The target is an Arf-GAP domain-containing protein from Kickxellomycotina.

Target sequence: MQERHEKILVAMTKEPANALCADCGQPGPRWASWNIGVFLCIRCSGFHRKMGTHISKVKSISLDVWTAEQIEAIQAKGNAKVNAQYNPNAELHPPPSGDREMEQYIRNKYERRLFMTQSSRVSTPTLTHPILNGSILGPMSMDLAGP

Starting nanobody, numbered sequentially along the chain: QVQLVESGGGLVQAGGSLRLSCAASGNISSKYEVGWYRQTPGSQRELVATILSRDGEFAGNTNYVDSVKGRFTISGDNAKNTVYLQMSSLKPEDTAVYYCNLQYYDKEEGPSYEYWGQGTQVTVSS

Structure prediction before any mutation:
């Protein structure tokens, strides 16, 4: 069971997108966030741990025991799918090289979700109806970019 | 603090064999993973093989990239704190600088640690 789970994870890391850390691009990731669904180098996994388990649940591919549910969770995702959601315009948000900057980058990416597009960044639908707003002064502009 | 020193690289003809060593010194957790990586000029490092050490034993939890399966064997000698990569049936495409990497953590939710060796050149002539 555990050896089979490890072999599944290793096979996933052979896919091109999962062969590089989801956040910094370092090759050969051996860590993961199983709830977010990304493979990570050890440094970025440490910054994920600092965000807390309510955001990111980190495990090592080989040093930790994985449950079937955790395997299923990461199998449903992967670096390509998660990055398409959290950082669709990656060229606009290149990862920094410094540790402090990388920690903030990772928080901005997953905790604050600042790299999403407007369509992917809609976190809460508004219940206001356009007809009601149009009978008064025009609708208020909404800005979701604040911390 | 952990230090890693690779050795055993060199020039070899295709079909030949080499044995790389990664000697570790310093205070290491009872559970850690060693990986061999390789890199050619202009490319990123590629993971080649991993081995898990637990309680001073290299337990045979090993993984390999597909291109080296059946040709490379990773192993360890706990008495010498050394991990080996036995490379057989070498091909010109195995030419690279080979790096040893060691990773561990001491406690759940605590910091993780990573160390790299200096690298050793392997050149396989056709």
């Amino acid at each position: 069971m555990q050896e089979r789970h490890e072999k599944i994870l290793v096979a996933m890391t052979k896919e091109p997108a999962n062969a590089l850390c989801a956040d910094c691009g370092q090759p050969g990731p051996r860590w993961a966030s199983w709830n977010i669904g990304v493979f990570l180098c050890i440094r970025c996994s440490g910054f994920h741990r600092k965000m807390g388990t309510h955001i990111s649940k980190v495990k090592s591919i080989s040093l930790d025991v994985w449950t079937a549910e955790q395997i299923e969770a990461i199998q449903a995702k992967g670096n390509a799918k998660v990055n398409a959601q959290y950082n669709p315009n990656a060229e606009l948000h290149p990862p920094p090289s410094g540790d402090r900057e990388m920690e903030q980058y990772i928080r901005n990416k997953y905790e604050r979700r600042l790299f999403m597009t407007q369509s992917s960044r809609v976190s809460t639908p508004t219940l206001t109806h356009p007809i009601l707003n149009g009978s008064i002064l025009g609708p208020m502009s909404m800005d979701l970019a604040g911390p | 603090q952990v230090q890693l020193v690779e050795s055993g690289g060199g020039l070899v003809q295709a079909g030949g064999s080499l044995r790389l060593s990664c000697a570790a010194s310093g205070n290491i957790s009872s559970k850690y993973e060693v990986g061999w990586y390789r890199q050619t000029p202009g490319s990123q490092r590629e993971l080649v093989a991993t081995i898990l050490s637990r309680d001073g034993e290299f337990a045979g939890n090993t993984n390999y990239v597909d291109s080296v399966k059946g040709r490379f064997t990773i192993s360890g000698d706990n008495a010498k704190n050394t991990v080996y990569l036995q490379m057989s049936s070498l091909k010109p495409e195995d030419t690279a600088v080979y790096y040893c990497n060691l990773q561990y953590y001491d406690k759940e939710e605590g910091p993780s640690y990573e160390y790299w060796g200096q690298g050793t050149q392997v050149t396989v002539s056709s």

All structures and effects described here come from computation, and none has been measured experimentally.

## Step 1: Ser112→Pro

Ser112→Pro, in the binder's CDR3, scores level with the starting design and is not kept. Proline retains serine's packing against target Trp31 and Ile42 and adds target Arg49, which binder Tyr105 and Gly110 now also reach. However, hydrogen bonds from binder Tyr37 to target Gly28 and from binder Asn101 to target Arg30 disappear, so gains and losses may cancel.

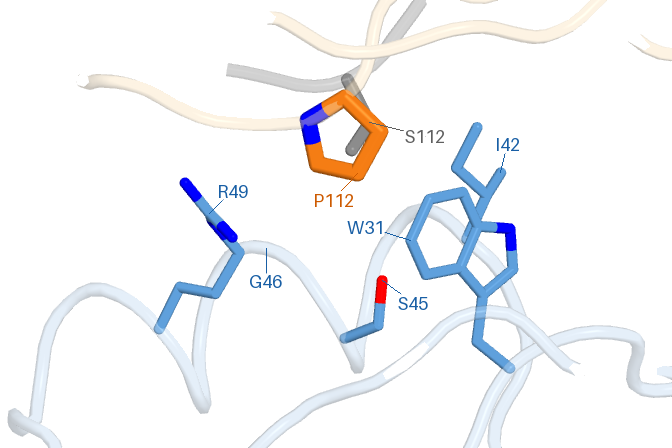
Ser112→Pro beside target Trp31, Ile42 and Arg49, with the old side chain gray, the new one orange and target residues blue. These views use one predicted model apiece and draw its polar contacts as dashes; the text counts only contacts that most of the models share.

## Step 2: Glu33→His

With Glu33→His in CDR1, predicted affinity decreases, and glutamate stays. Histidine still hydrogen-bonds to target Ser62 and adds packing against it and Leu63, but the salt bridge to target Arg30 becomes a hydrogen bond. The lost charge may contribute, although a bulky ring may simply fit poorly here: framework hydrogen bonds to target Gly28 and Lys7 are also lost.

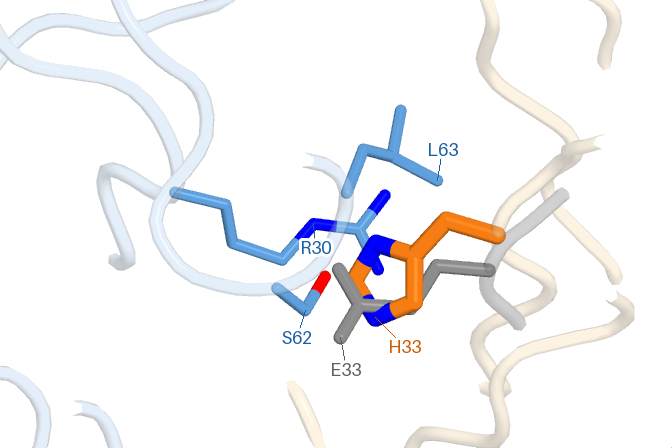
Glu33→His with target Arg30, Ser62 and Leu63.

## Step 3: Tyr104→Val

The CDR3 substitution Tyr104→Val scores far below the running best and is discarded. The tyrosine only grazes target Ile42 and Leu63, yet the variant cannot be placed reliably on the target. Direct contacts do not explain this; the ring may support the shape of CDR3.

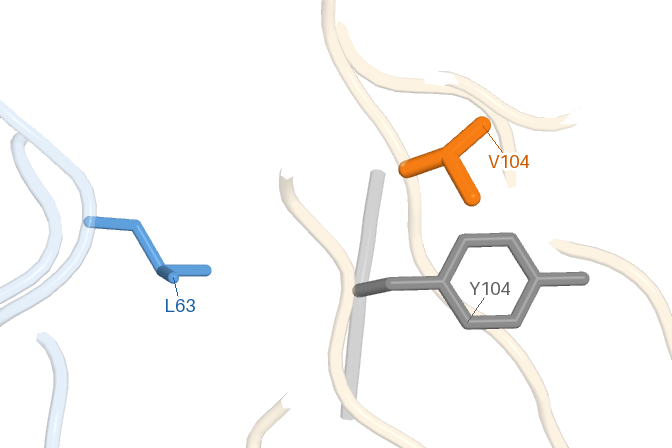
Tyr104→Val near target Leu63.

## Step 4: Thr50→Ser/Asn101→Phe/Tyr105→Trp

Thr50→Ser/Asn101→Phe/Tyr105→Trp, spanning CDR2 and CDR3, greatly underperforms in silico and is dropped. In the running best, Thr50 lies at the edge of target Arg30 and Asn101 hydrogen-bonds to it, while Tyr105 rests against target Trp31 and Leu63 and hydrogen-bonds to target Asp64. The variant yields no dependable binding geometry. Phenylalanine cannot reproduce the asparagine's hydrogen bond, but the three effects cannot be separated.

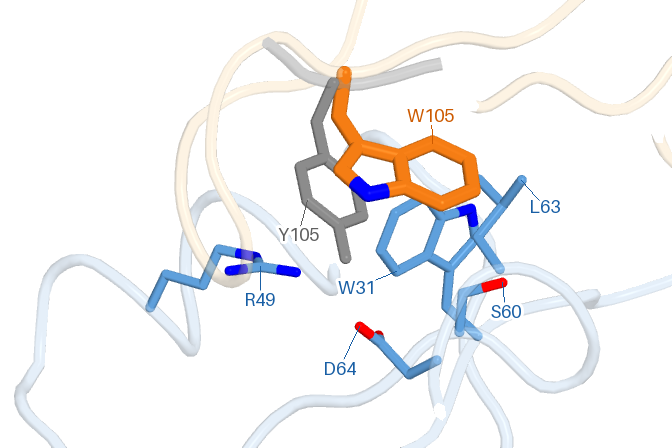
Tyr105→Trp, overlaid on the earlier design's pose, with target Trp31, Arg49, Leu63 and Asp64.

## Step 5: Asn101→Arg

Asn101→Arg comes out far behind in the prediction and is rejected. A compact CDR3 hydrogen-bond partner for target Arg30 becomes a long, positive side chain, and the modelled complex becomes uncertain. Crowding and charge repulsion are both plausible causes.

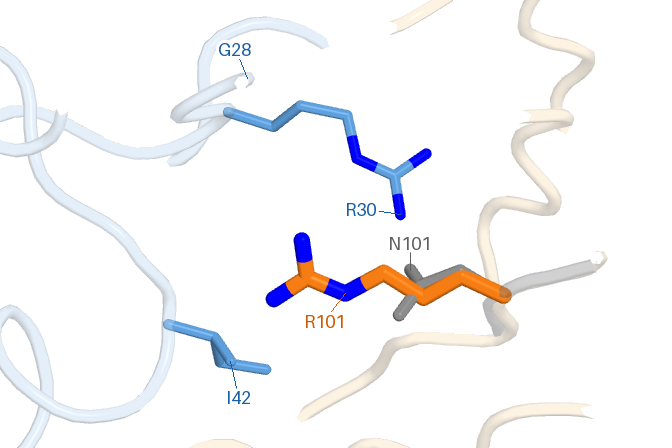
Asn101→Arg, overlaid on the earlier design's pose, with target Gly28, Arg30 and Ile42.

## Step 6: Tyr32→His/Glu33→Arg/Ser112→Arg

Predicted affinity decreases sharply with Tyr32→His/Glu33→Arg/Ser112→Arg, and none of the three is retained. Beforehand, Tyr32 skims target Leu63, Glu33 pairs with target Arg30, and Ser112 sits against target Trp31 and Ile42. No reliable arrangement emerges afterwards. Reversing the charge beside Arg30 is a likely liability, though it is not tested alone.

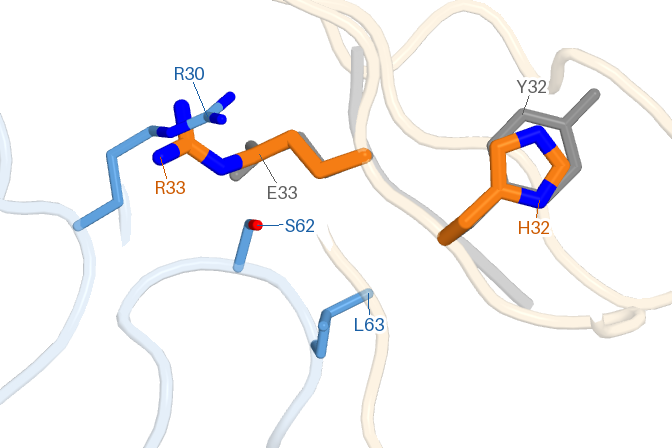
Tyr32→His/Glu33→Arg, overlaid on the earlier design's pose, with target Arg30, Ser62 and Leu63.

## Step 7: Tyr32→Gly/Val34→Lys/Ser112→Ala

Tyr32→Gly/Val34→Lys/Ser112→Ala scores far below the running best and is set aside. Its position on the target is unresolved. Of the original residues, only Ser112 makes substantial contact, with target Trp31 and Ile42; Tyr32 and Val34 merely brush target Leu63 and Arg30, respectively. A flexible glycine and a charged replacement for valine could destabilize CDR1, but no single cause is isolated.

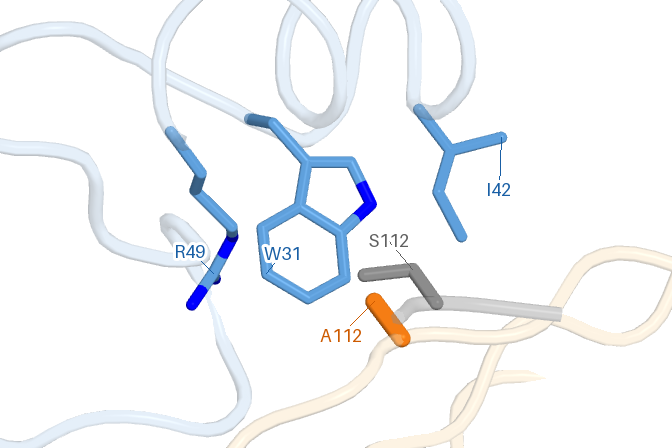
Ser112→Ala with target Trp31, Ile42 and Arg49.

## Step 8: Gly35→Arg

The CDR1 variant Gly35→Arg is predicted to bind much more weakly, so the starting design remains the running best. Glycine lies just within reach of target Arg30, and with arginine the binder finds no convincing placement. This site probably cannot accommodate a large side chain, especially one sharing the charge of Arg30.

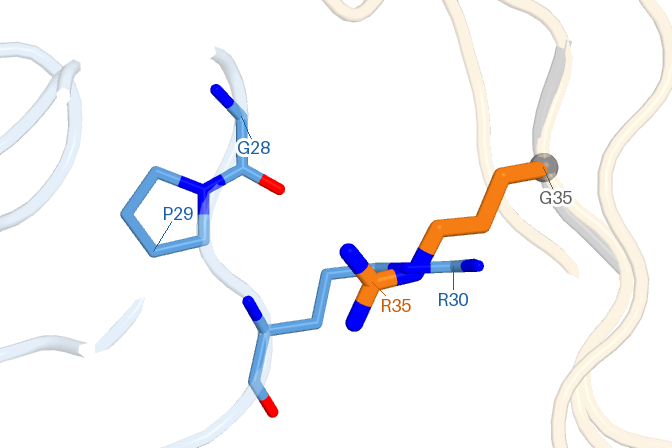
Gly35→Arg, overlaid on the earlier design's pose, with target Gly28, Pro29 and Arg30.

## Step 9: Leu52→Val

Leu52→Val, in CDR2, outperforms the starting design in silico and becomes the running best. Leucine contacts only target Leu63, whereas valine lies against both Ser62 and Leu63. Elsewhere, binder Ser112 gains a hydrogen bond to target Arg49 and binder Glu33 is no longer close to the like-charged target Glu6, although the bond to target Gly28 is lost. The shorter hydrophobic side chain may let the binder settle more snugly against this target loop.

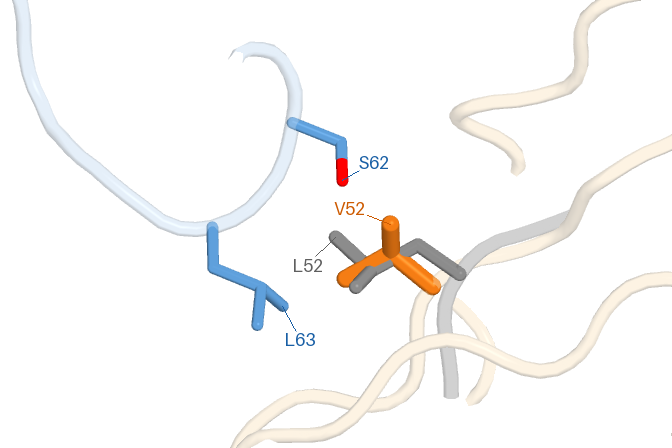
Leu52→Val with target Ser62 and Leu63.

## Step 10: Tyr32→Phe

Tyr32→Phe leaves predicted affinity essentially unchanged and is not carried forward. Either ring in this CDR1 position makes only marginal contact with target Leu63, suggesting that the hydroxyl contributes little.

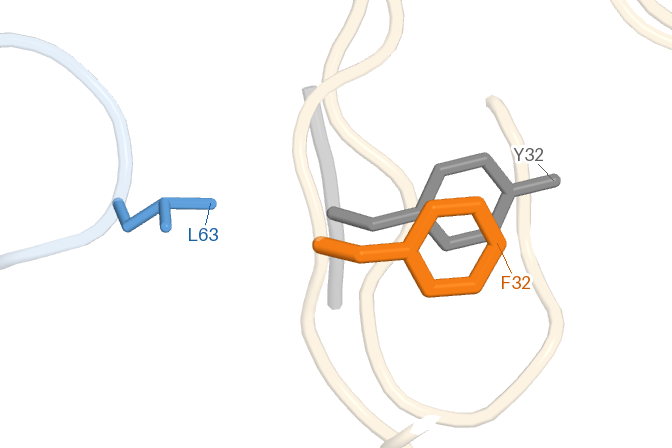
Tyr32→Phe near target Leu63.

## Step 11: Gln103→Leu

Gln103→Leu, in CDR3, falls far behind in the prediction and is discarded. Glutamine hydrogen-bonds to target Arg30 and Trp31 while resting against target Ile42. Leucine is similar in size but can make neither bond, which may explain why no trustworthy complex is obtained.

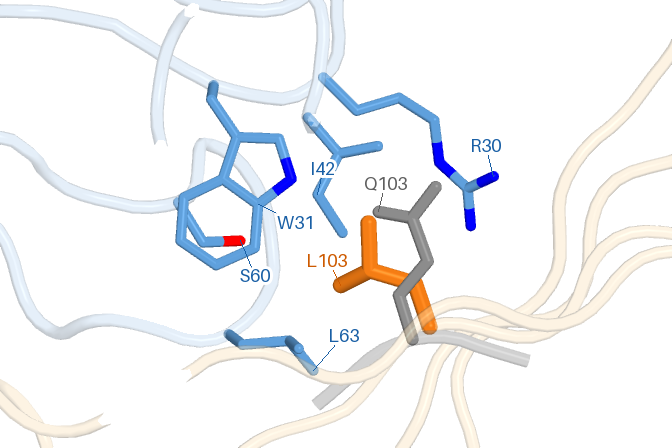
Gln103→Leu with target Arg30, Trp31 and Ile42.

## Step 12: Gln103→Arg

Gln103→Arg also scores far below the running best, and glutamine is retained. Arginine preserves the contact with target Ile42 but loses both hydrogen bonds and brings a positive charge close to target Arg30. Taken with the leucine result, this suggests that the position depends on its neutral amide.

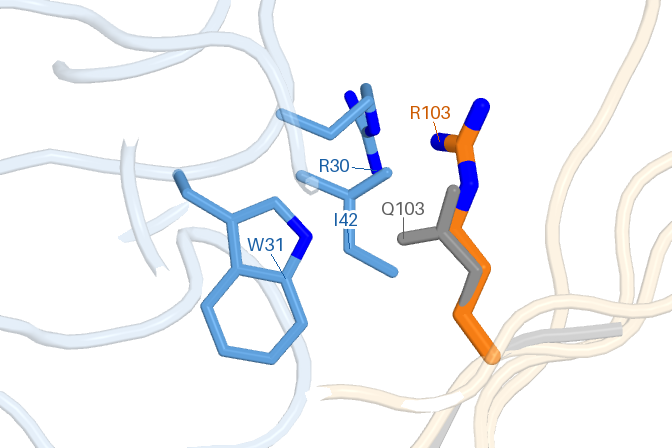
Gln103→Arg with target Arg30, Trp31 and Ile42.

## Step 13: Tyr104→Asp

Tyr104→Asp underperforms in silico and is not adopted. Tyrosine makes only glancing contact with target Leu63, and aspartate has no persistent contact at all. As with valine, the cost seems indirect, perhaps through the positioning of the binder's neighboring Gln103 and Tyr105.

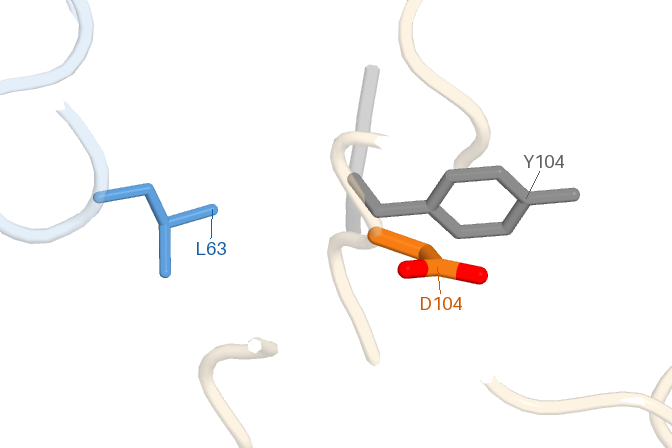
Tyr104→Asp near target Leu63.

## Step 14: Glu109→His

Glu109→His, in CDR3, ties with the running best in the prediction and is not kept. Histidine still leans on target Thr53 but lacks glutamate's hydrogen bond to it, and the backbone of binder Glu108 loses its bond to target Arg49. These peripheral bonds appear dispensable.

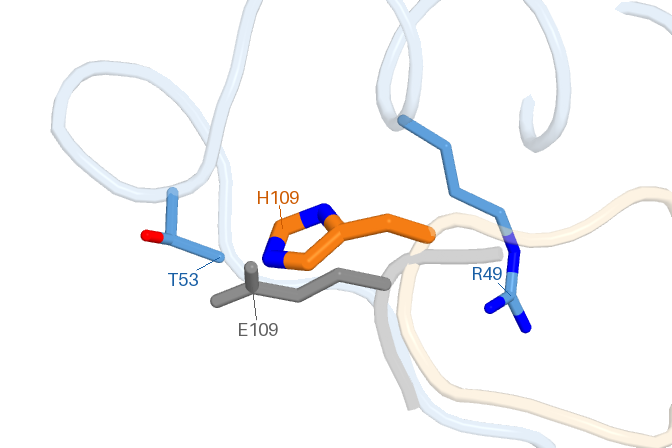
Glu109→His with target Arg49 and Thr53.

## Step 15: Asn101→Tyr

With Asn101→Tyr, the binder is predicted to bind far more weakly, so asparagine stays. The hydrogen bond to target Arg30 dwindles to a faint contact, and new packing of binder Gln103 against target Trp31 does not compensate. Every larger residue tried here, alone or in combination, fares badly, pointing to a need for a small polar side chain.

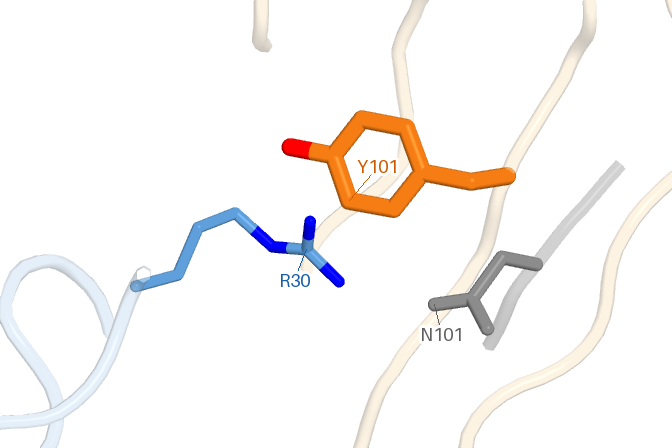
Asn101→Tyr beside target Arg30.

## Step 16: Lys31→Thr/Tyr105→Trp/Ser112→Val

Lys31→Thr/Tyr105→Trp/Ser112→Val scores far below the running best and is dropped. In CDR1, threonine gives up lysine's hydrogen bond to the target Leu63 backbone and most of its packing there. Trp105 keeps the contacts with target Trp31 and Asp64 but trades Leu63 for Arg49, while Val112 touches target Arg49 without serine's hydrogen bond. A looser hold on Leu63 may matter, although the loss cannot be assigned to one substitution.

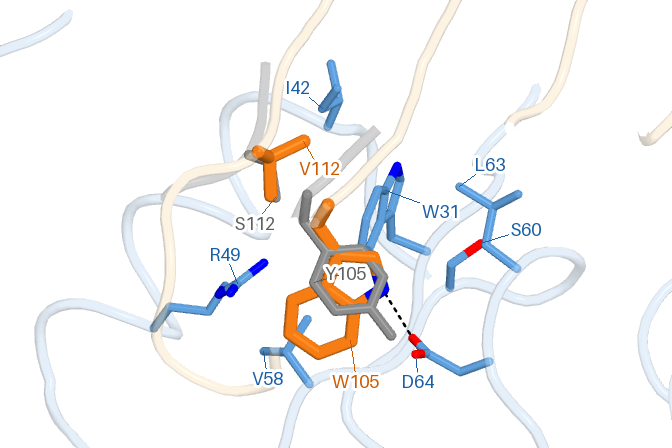
Tyr105→Trp/Ser112→Val with target Trp31, Ile42, Arg49, Leu63 and Asp64.

## Step 17: Glu33→Ser

Predicted affinity increases with Glu33→Ser, which joins Val52 in the running best. The salt bridge to target Arg30 and the bond to target Ser62 give way to hydrogen bonds with Arg30 from both serine's side chain and its backbone. In the binder framework, Tyr37 regains its bond to target Gly28, Leu47 packs against that glycine, and Asp66 adds packing with target Lys14. A negative charge at position 33 is thus not essential, and the contrast with histidine suggests that small size helps.

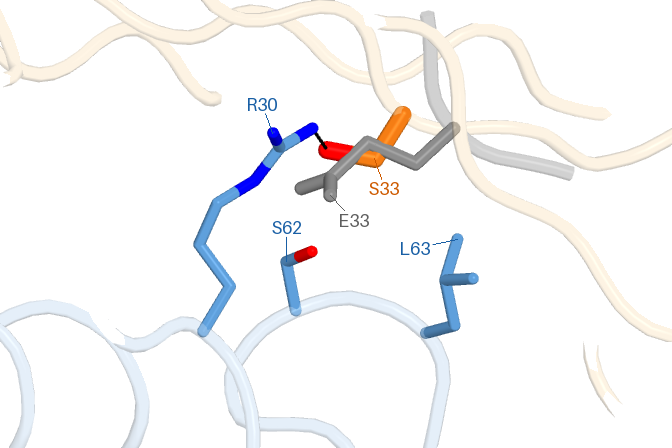
Glu33→Ser with target Arg30, Ser62 and Leu63.

## Step 18: Ser33→Asp/Ser53→Asn/Pro111→Lys

Ser33→Asp/Ser53→Asn/Pro111→Lys comes out ahead in the prediction, and all three are carried forward. Asp33 replaces serine's hydrogen bonds to target Arg30 with a salt bridge and bonds to target Ser62, as glutamate does but with a shorter reach. Binder positions 53 (CDR2) and 111 (CDR3) have no lasting target contact before or after. Target Asp64 gains a salt bridge with binder Lys31 and loses its hydrogen bond to binder Tyr105. Aspartate offers the most direct explanation, but indirect effects of the other two substitutions cannot be excluded.

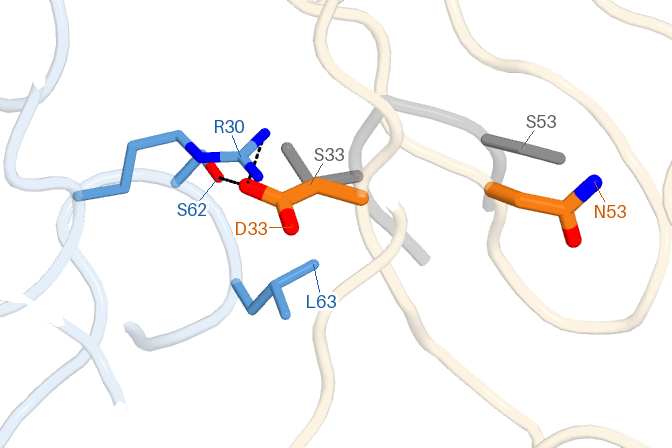
Ser33→Asp/Ser53→Asn with target Arg30, Ser62 and Leu63.

## Resulting design and target preferences

The overall best design carries Glu33→Asp/Leu52→Val/Ser53→Asn/Pro111→Lys. It scores far above the starting nanobody, and its interface is predicted with confidence.

Final sequence: QVQLVESGGGLVQAGGSLRLSCAASGNISSKYDVGWYRQTPGSQRELVATIVNRDGEFAGNTNYVDSVKGRFTISGDNAKNTVYLQMSSLKPEDTAVYYCNLQYYDKEEGKSYEYWGQGTQVTVSS

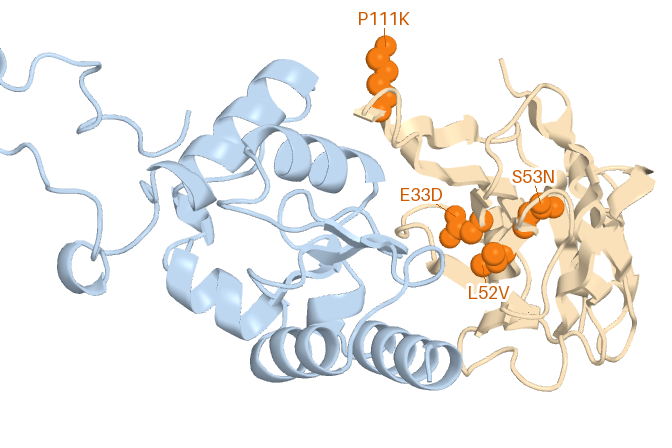
The whole final complex, with the target pale blue, the binder pale orange and side chains that differ from the start as orange spheres.

The predictions favor compact polar residues around target Arg30: aspartate or serine at binder position 33, asparagine at 101, and glutamine at 103, which also engages target Trp31 and Ile42. The target's Ser62–Asp64 loop suits a short hydrophobic valine at binder position 52, alongside polar contacts from binder Lys31 and Arg54. Binder Tyr105 covers target Trp31 and Arg49, and binder Ser112 and Glu114 lie against target Ile42. The framework also takes part, although it is never varied: Tyr37 and Leu47 meet target Gly28, and residues 61–64 and Asp66 meet the target helix running from Glu6 to Lys14.

The predictions disfavor bulky or positive side chains near target Arg30, at binder positions 33, 35, 101 and 103, and a hydrophobic replacement for the Gln103 amide. They also favor keeping binder Tyr104, which is costly to replace even though it scarcely meets the target.